# Changing a minibinder against a bacterial acetyltransferase

The surface this binder covers is made of a helix and nearby loops and strands on its target, a bacterial GNAT family acetyltransferase. The binder is an 89-residue miniprotein. All structures and binding effects described here are computed, not measured in a laboratory.

Target sequence: MITIRTTRANDWPTIMAIQDECYQQLDPEPLEVMSNKADLAPDCCWVAEYQGKVLGYLLCHPWQAHQPPSLSVRMQTLAGNDEFYLHDLAVSKQARGKGVGQLLLETALTFASEEGYEHMGLVAVQDAARFWHKQGFVPAATPKPLNEYGEGAVYMRRPLPDPA

Starting binder: MDEIDEIQEKAAEVAERLAERKGLSEPFEIVLDDEMTLYAFKTEDGKWFAVFTEPDEEDEDEEFELEDFTEEEREELRRLLREYRRLRR

In silico complex, binder last:
Amino acid sequence: MITIRTTRANDWPTIMAIQDECYQQLDPEPLEVMSNKADLAPDCCWVAEYQGKVLGYLLCHPWQAHQPPSLSVRMQTLAGNDEFYLHDLAVSKQARGKGVGQLLLETALTFASEEGYEHMGLVAVQDAARFWHKQGFVPAATPKPLNEYGEGAVYMRRPLPDPA
Amino acid sequence: MDEIDEIQEKAAEVAERLAERKGLSEPFEIVLDDEMTLYAFKTEDGKWFAVFTEPDEEDEDEEFELEDFTEEEREELRRLLREYRRLRR
């Protein structure tokens, strides 16, 4: 059974290996930038685990709506709580087709809704925009240039239901 | 705005014309060749957005072929795809 849980210190070597696997032709973010998310928002960063093996991760944090964060820079503080920002969702190639990404995403959606967020936001790279649109995200305006995310990157948002 | 954004914006205008002719409001795909599809959908403000993407056999969205377009529209889509591929090399 695949278990979703928050990140722990011992997860980070595997998280970094999954990043390298999934983004082989891109400039990866260094450990101190990646782990900074969990330092600032420990309840918003998750891993998928099967029999003690981390198969995927999802790093989220509160943020200012319509102003996606800079890449490869350690954040000093969280810039608001107007949206629940999805920084990175990645699944090991060995675990593809097992619903790991969906479980991680469902966990974040449930958490954000229960915490009272009205929207989630993210920046989709060009080839991922169809995937995120299928998850209820649509392109939204941002004054921030997105060139550091690669050509064709698009800021996307989705609504969340009211908490019960 | 980068060059891929401009190319996809122009592709969205072509997709919008088809959507208007066919009365479409849901996402749809335009099959360009064996390796590339144009995925078109509406944004929050009701405008059409389009992205070049790989075909997905499990996608249930309505599909259109180049034959569903005017000759002028087909020429534009082919030109935009060539420019997109040049930039992604």

Each variant makes one change to the running best, initially the starting binder, and is compared with it.

## 1. What does T43→S do?

The binder's T43, in strand 2, packs against the target's P139. With serine there, predicted binding is stronger, and the change is carried forward. S43 keeps the contact, so the contacts do not explain the gain, though a smaller side chain may fit more easily.

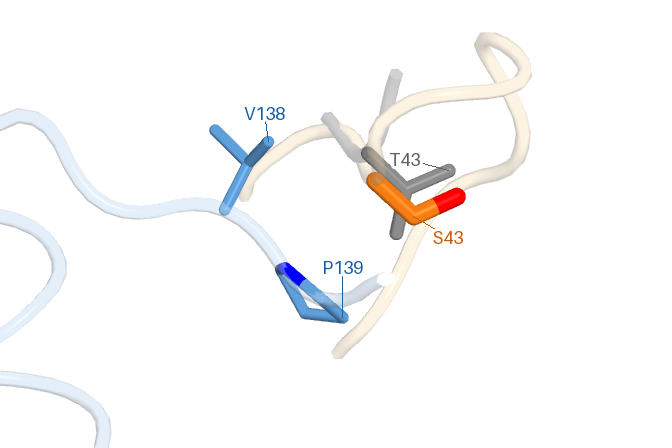
T43→S beside the target's V138 and P139, with the old side chain gray, the new one orange and target residues blue. In every panel, a dashed line is a polar contact in that particular model; only those that persist from model to model count as bonds in the text.

## 2. How does F49→E fare?

In binder strand 3, F49 rests on the target's P139 and V154. Predicted binding is weaker, so phenylalanine stays. Glutamate reaches P139 but loses V154, and its charge probably suits this nonpolar patch poorly.

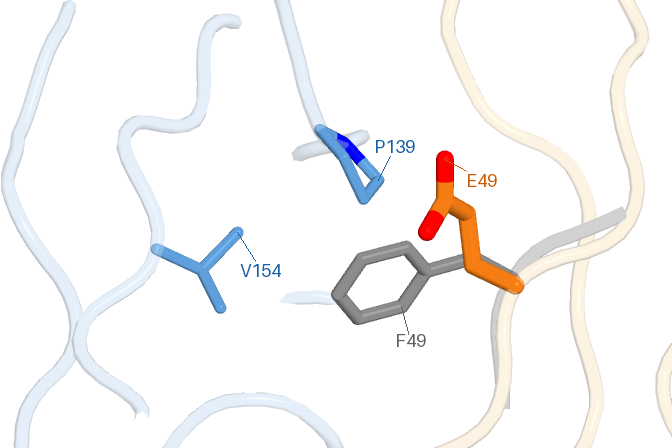
F49→E with the target's P139 and V154.

## 3. What follows from E29→D?

E29, in binder strand 1, forms a salt bridge with the target's R130. The change leaves predicted binding about the same and is not kept. The shorter aspartate only grazes R130, suggesting that this bridge adds little.

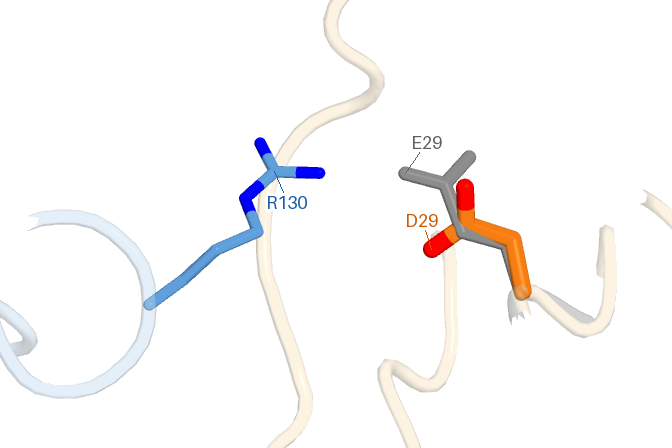
E29→D near the target's R130.

## 4. What happens with K42→P?

The binder's K42, in strand 2, only brushes the target's H133, V138 and P139. Predicted binding is far weaker, and lysine stays. Proline makes the same faint contacts, but it lacks a backbone NH and may distort the strand that holds its neighbors against the target.

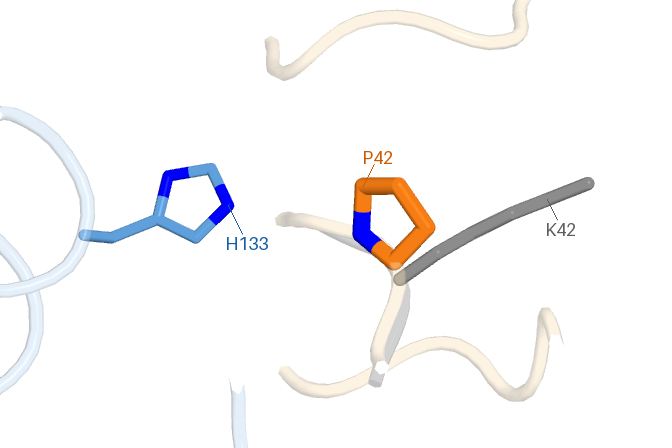
K42→P near the target's H133.

## 5. How does S43→R compare?

The binder's S43 lies against the target's P139. Arginine makes predicted binding far weaker and is dropped. R43 hardly meets P139, and the binder's E44 loses its contacts with the target's P139, A140 and R157. A new salt bridge from binder D56 to target R130 does not compensate. The bulky side chain probably pushes the E44 loop away.

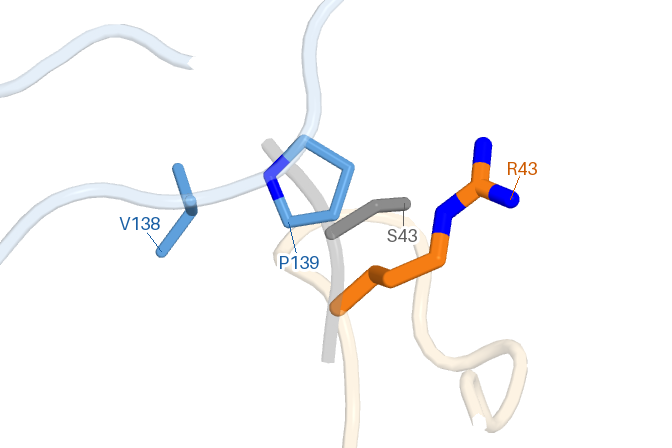
S43→R beside the target's V138 and P139.

## 6. What is the effect of F41→T?

F41, in binder strand 2, packs against the target's H133 and P139. Predicted binding becomes far weaker, so F41 remains. Threonine touches both and adds a hydrogen bond to H133, but the binder's Y39 and E44 lose their packing on the target's K134 and V138, respectively. The ring likely fills space that a small polar group cannot.

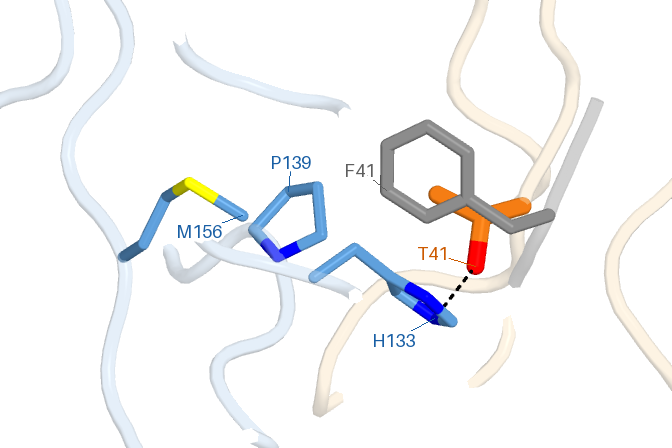
F41→T with the target's H133, P139 and M156.

## 7. What does D56→W do?

D56, in a binder loop, makes only glancing contact with the target's R130. Predicted binding hardly moves, and the change is set aside. Tryptophan finds no lasting partner, probably because this position lies outside the packed interface.

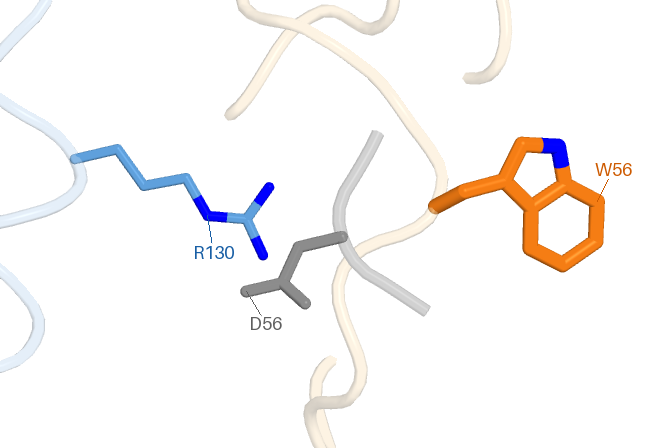
D56→W near the target's R130.

## 8. How does T53→V fare?

The binder's T53, in strand 3, packs against the target's R130. Valine gives stronger predicted binding and joins S43 in the running best. It keeps the contact while replacing a hydroxyl with a methyl group, which may better suit the nonpolar stem of the arginine.

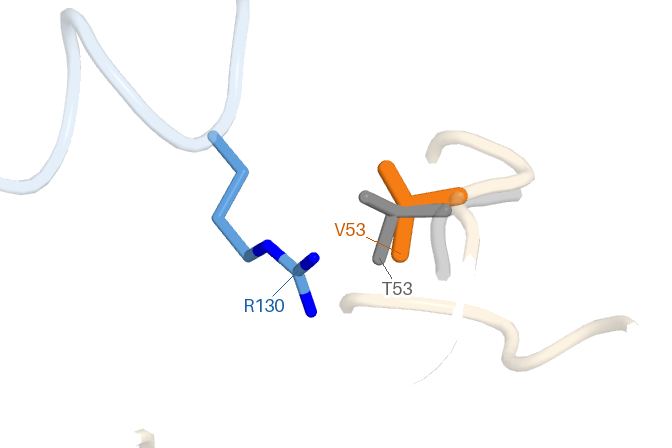
T53→V beside the target's R130.

## 9. What follows from E44→K?

In the running best, binder loop residue E44 packs on the target's V138 and A140, shares a backbone hydrogen bond with P139 and forms a salt bridge with R157. Predicted binding is far weaker, so glutamate stays. The variant has no reliably modelled position on the target, leaving its contacts unknown. Repulsion between lysine and R157 is a plausible cause.

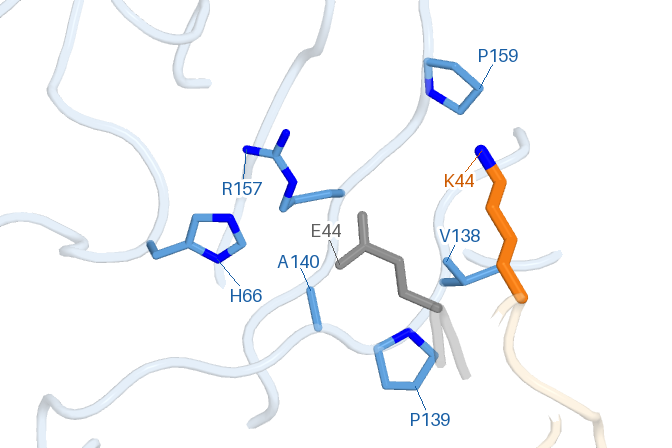
E44→K laid onto the earlier design's pose, with the target's H66, V138, P139, A140, R157 and P159.

## 10. What happens with D2→S?

D2, in binder helix 1, rests on the target's E151 and hydrogen-bonds to the backbone of G152. Predicted binding is essentially unchanged, and D2 stays. Serine only skims both residues, and the binder's I4 loses its packing on G152, so these contacts seem dispensable.

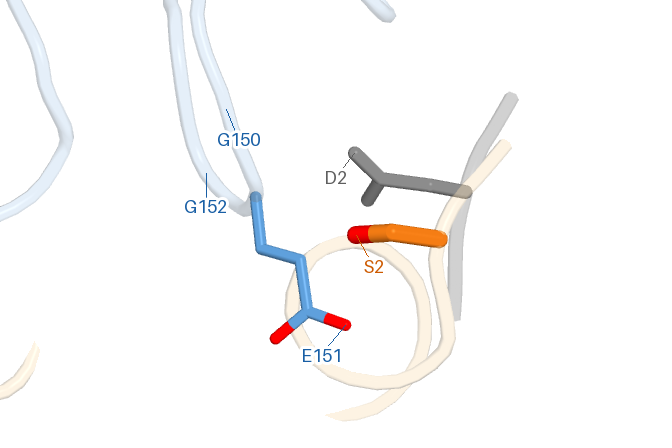
D2→S with the target's G150, E151 and G152.

## 11. How does L87→M compare?

The binder's L87, in helix 2, just grazes the target's E151. The variant matches the running best in predicted binding and is not adopted. Methionine makes no steady contact, and the binder's Q8 and F52 lose hydrogen bonds to the target's Q126, apparently at little cost.

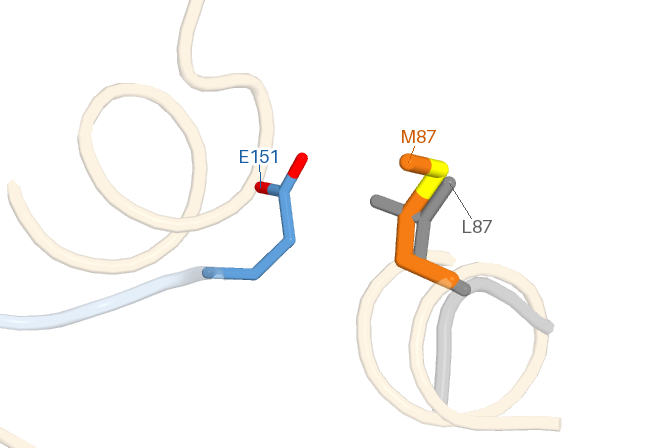
L87→M near the target's E151.

## 12. What is the effect of V53→E?

The binder's V53 sits against the target's R130. Glutamate gives weaker predicted binding, and valine is retained. Despite their opposite charges, E53 packs on R130 without a salt bridge, and the backbone of binder F52 loses its hydrogen bond to target Q126. With valine ahead of both threonine and glutamate, this spot appears to favor a nonpolar group.

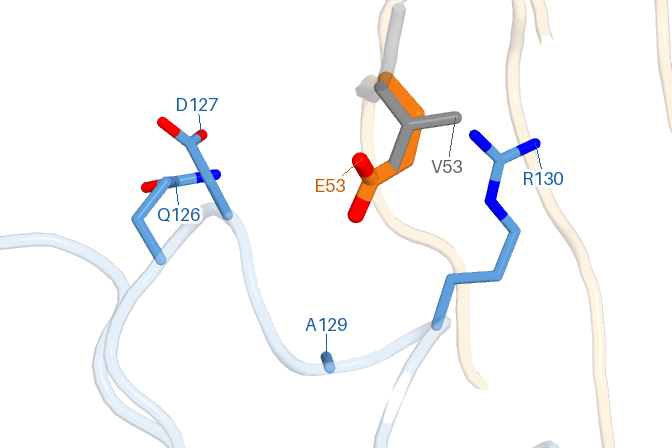
V53→E with the target's Q126, D127, A129 and R130.

## 13. What does D61→E do?

D61, in a binder loop, forms a salt bridge with the target's K134. Predicted binding holds about level, so D61 stays. Glutamate scarcely reaches K134, and the hydrogen bond from binder F52 to target Q126 is lost. Neither interaction seems to contribute much.

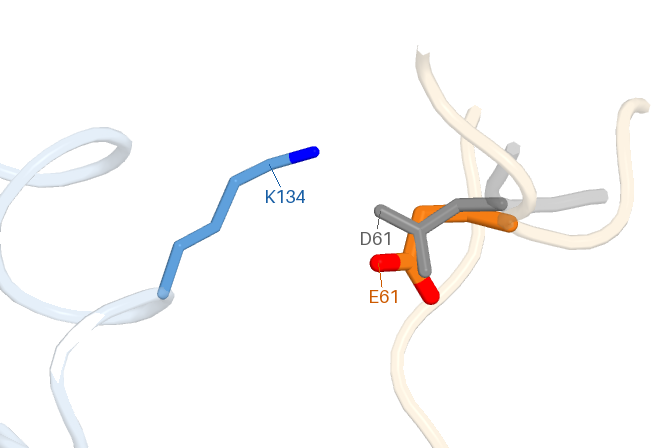
D61→E near the target's K134.

## 14. How does D59→N fare?

In the same binder loop, D59 forms salt bridges with the target's R130 and K134. There is no clear difference in predicted binding, and the change is not kept. Neutral asparagine has no stable target contact. The lost bridges may be worth little because water competes for exposed charges.

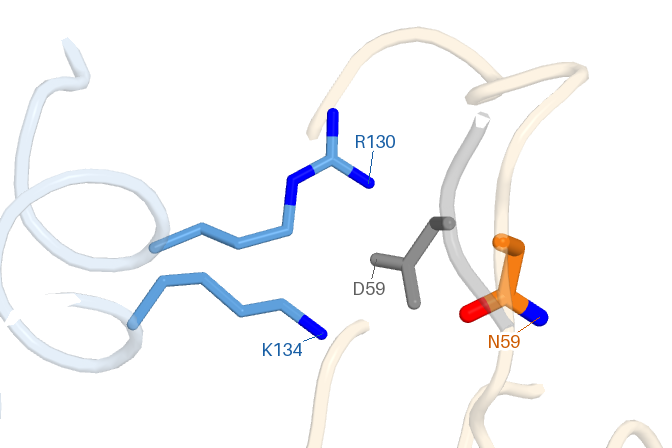
D59→N near the target's R130 and K134.

## 15. What follows from Q8→R?

Q8, in binder helix 1, hydrogen-bonds to the target's Q126. Predicted binding is stronger with arginine, which enters the running best. R8 packs on the target's G152 and hydrogen-bonds to its backbone. The binder's Y84 switches its hydrogen bond from the target's Q126 to D127, while binder F52 loses its bond to Q126. Arginine's reach to the glycine backbone may explain the gain, though the rearrangement could contribute.

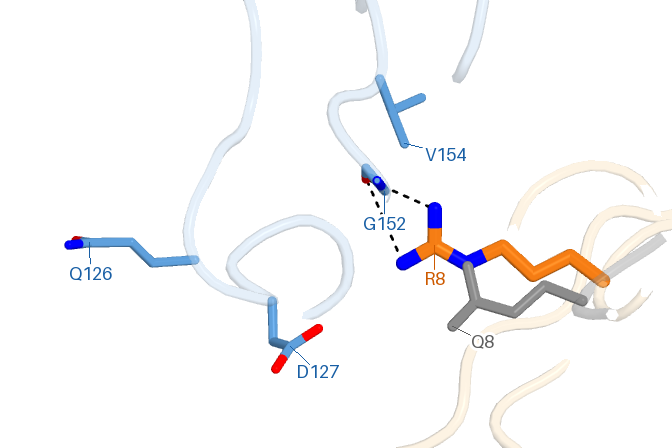
Q8→R with the target's Q126, D127, G152 and V154.

## 16. What happens with F41→S?

The ring of the binder's F41 lies against the target's H133 and P139. Serine leaves predicted binding far weaker and is discarded. It keeps H133 but loses P139. As with threonine, the likely problem is too little nonpolar bulk.

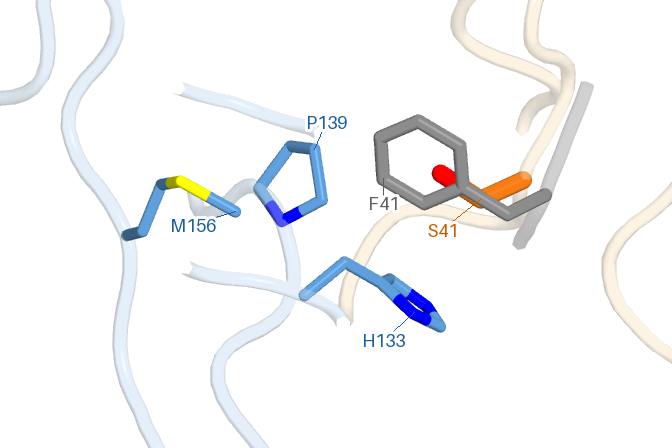
F41→S with the target's H133, P139 and M156.

## 17. How does F49→V compare?

The binder's F49 spans the target's P139 and V154. With valine, predicted binding is weaker, so F49 stays. Valine touches P139 but misses V154, as glutamate does. Being nonpolar is apparently not enough without the ring's size and reach.

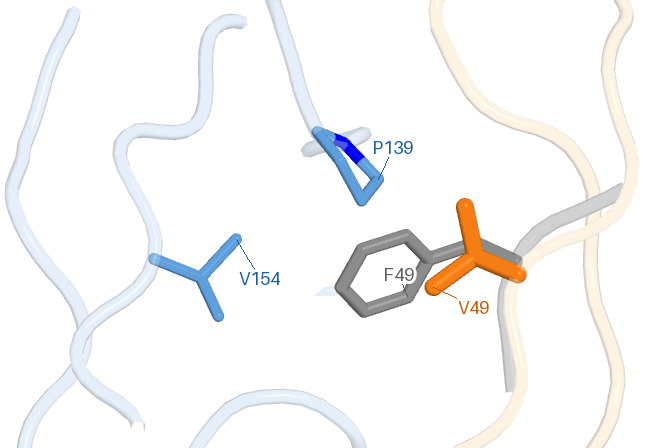
F49→V with the target's P139 and V154.

## What this target wants from a binder

The overall best design carries T43→S, T53→V and Q8→R. Its predicted binding is far stronger than the starting binder's, and its interface is modelled with confidence.

Final binder: MDEIDEIREKAAEVAERLAERKGLSEPFEIVLDDEMTLYAFKSEDGKWFAVFVEPDEEDEDEEFELEDFTEEEREELRRLLREYRRLRR

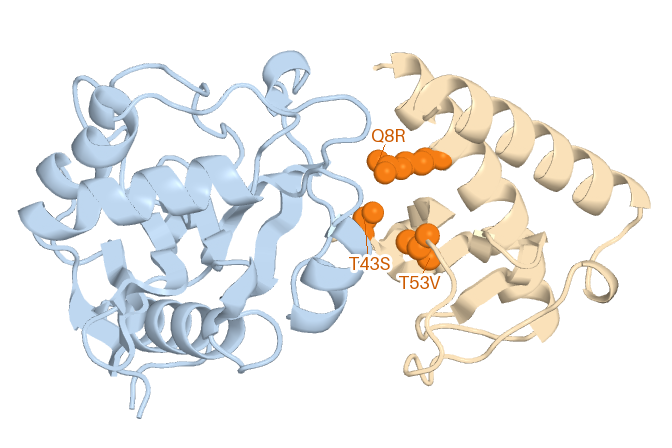
The whole final complex, with the target pale blue, the binder pale orange and side chains that differ from the start as orange spheres.

The predictions favor a packed core around the target's H133, P139 and V154, covered by large aromatic side chains at binder positions 41 and 49. Beside them, they favor a small serine at 43 and glutamate at 44, facing the target's R157. Nonpolar valine is preferred at 53, against the target's R130, and arginine at 8, reaching the backbone of the target's G152.

The binder's Y39 also packs on the target's R130, H133 and K134, while its Y84 and R88 engage the target's D127. These positions are never varied, so their importance is untested.

The binder's salt bridges from E29, D59 and D61 can each be lost with little predicted effect, and the changes at 2, 56 and 87 matter as little. The predictions argue against shrinking either phenylalanine, or placing proline at 42, a bulky arginine at 43, a positive charge at 44 or a negative charge at 49 or 53.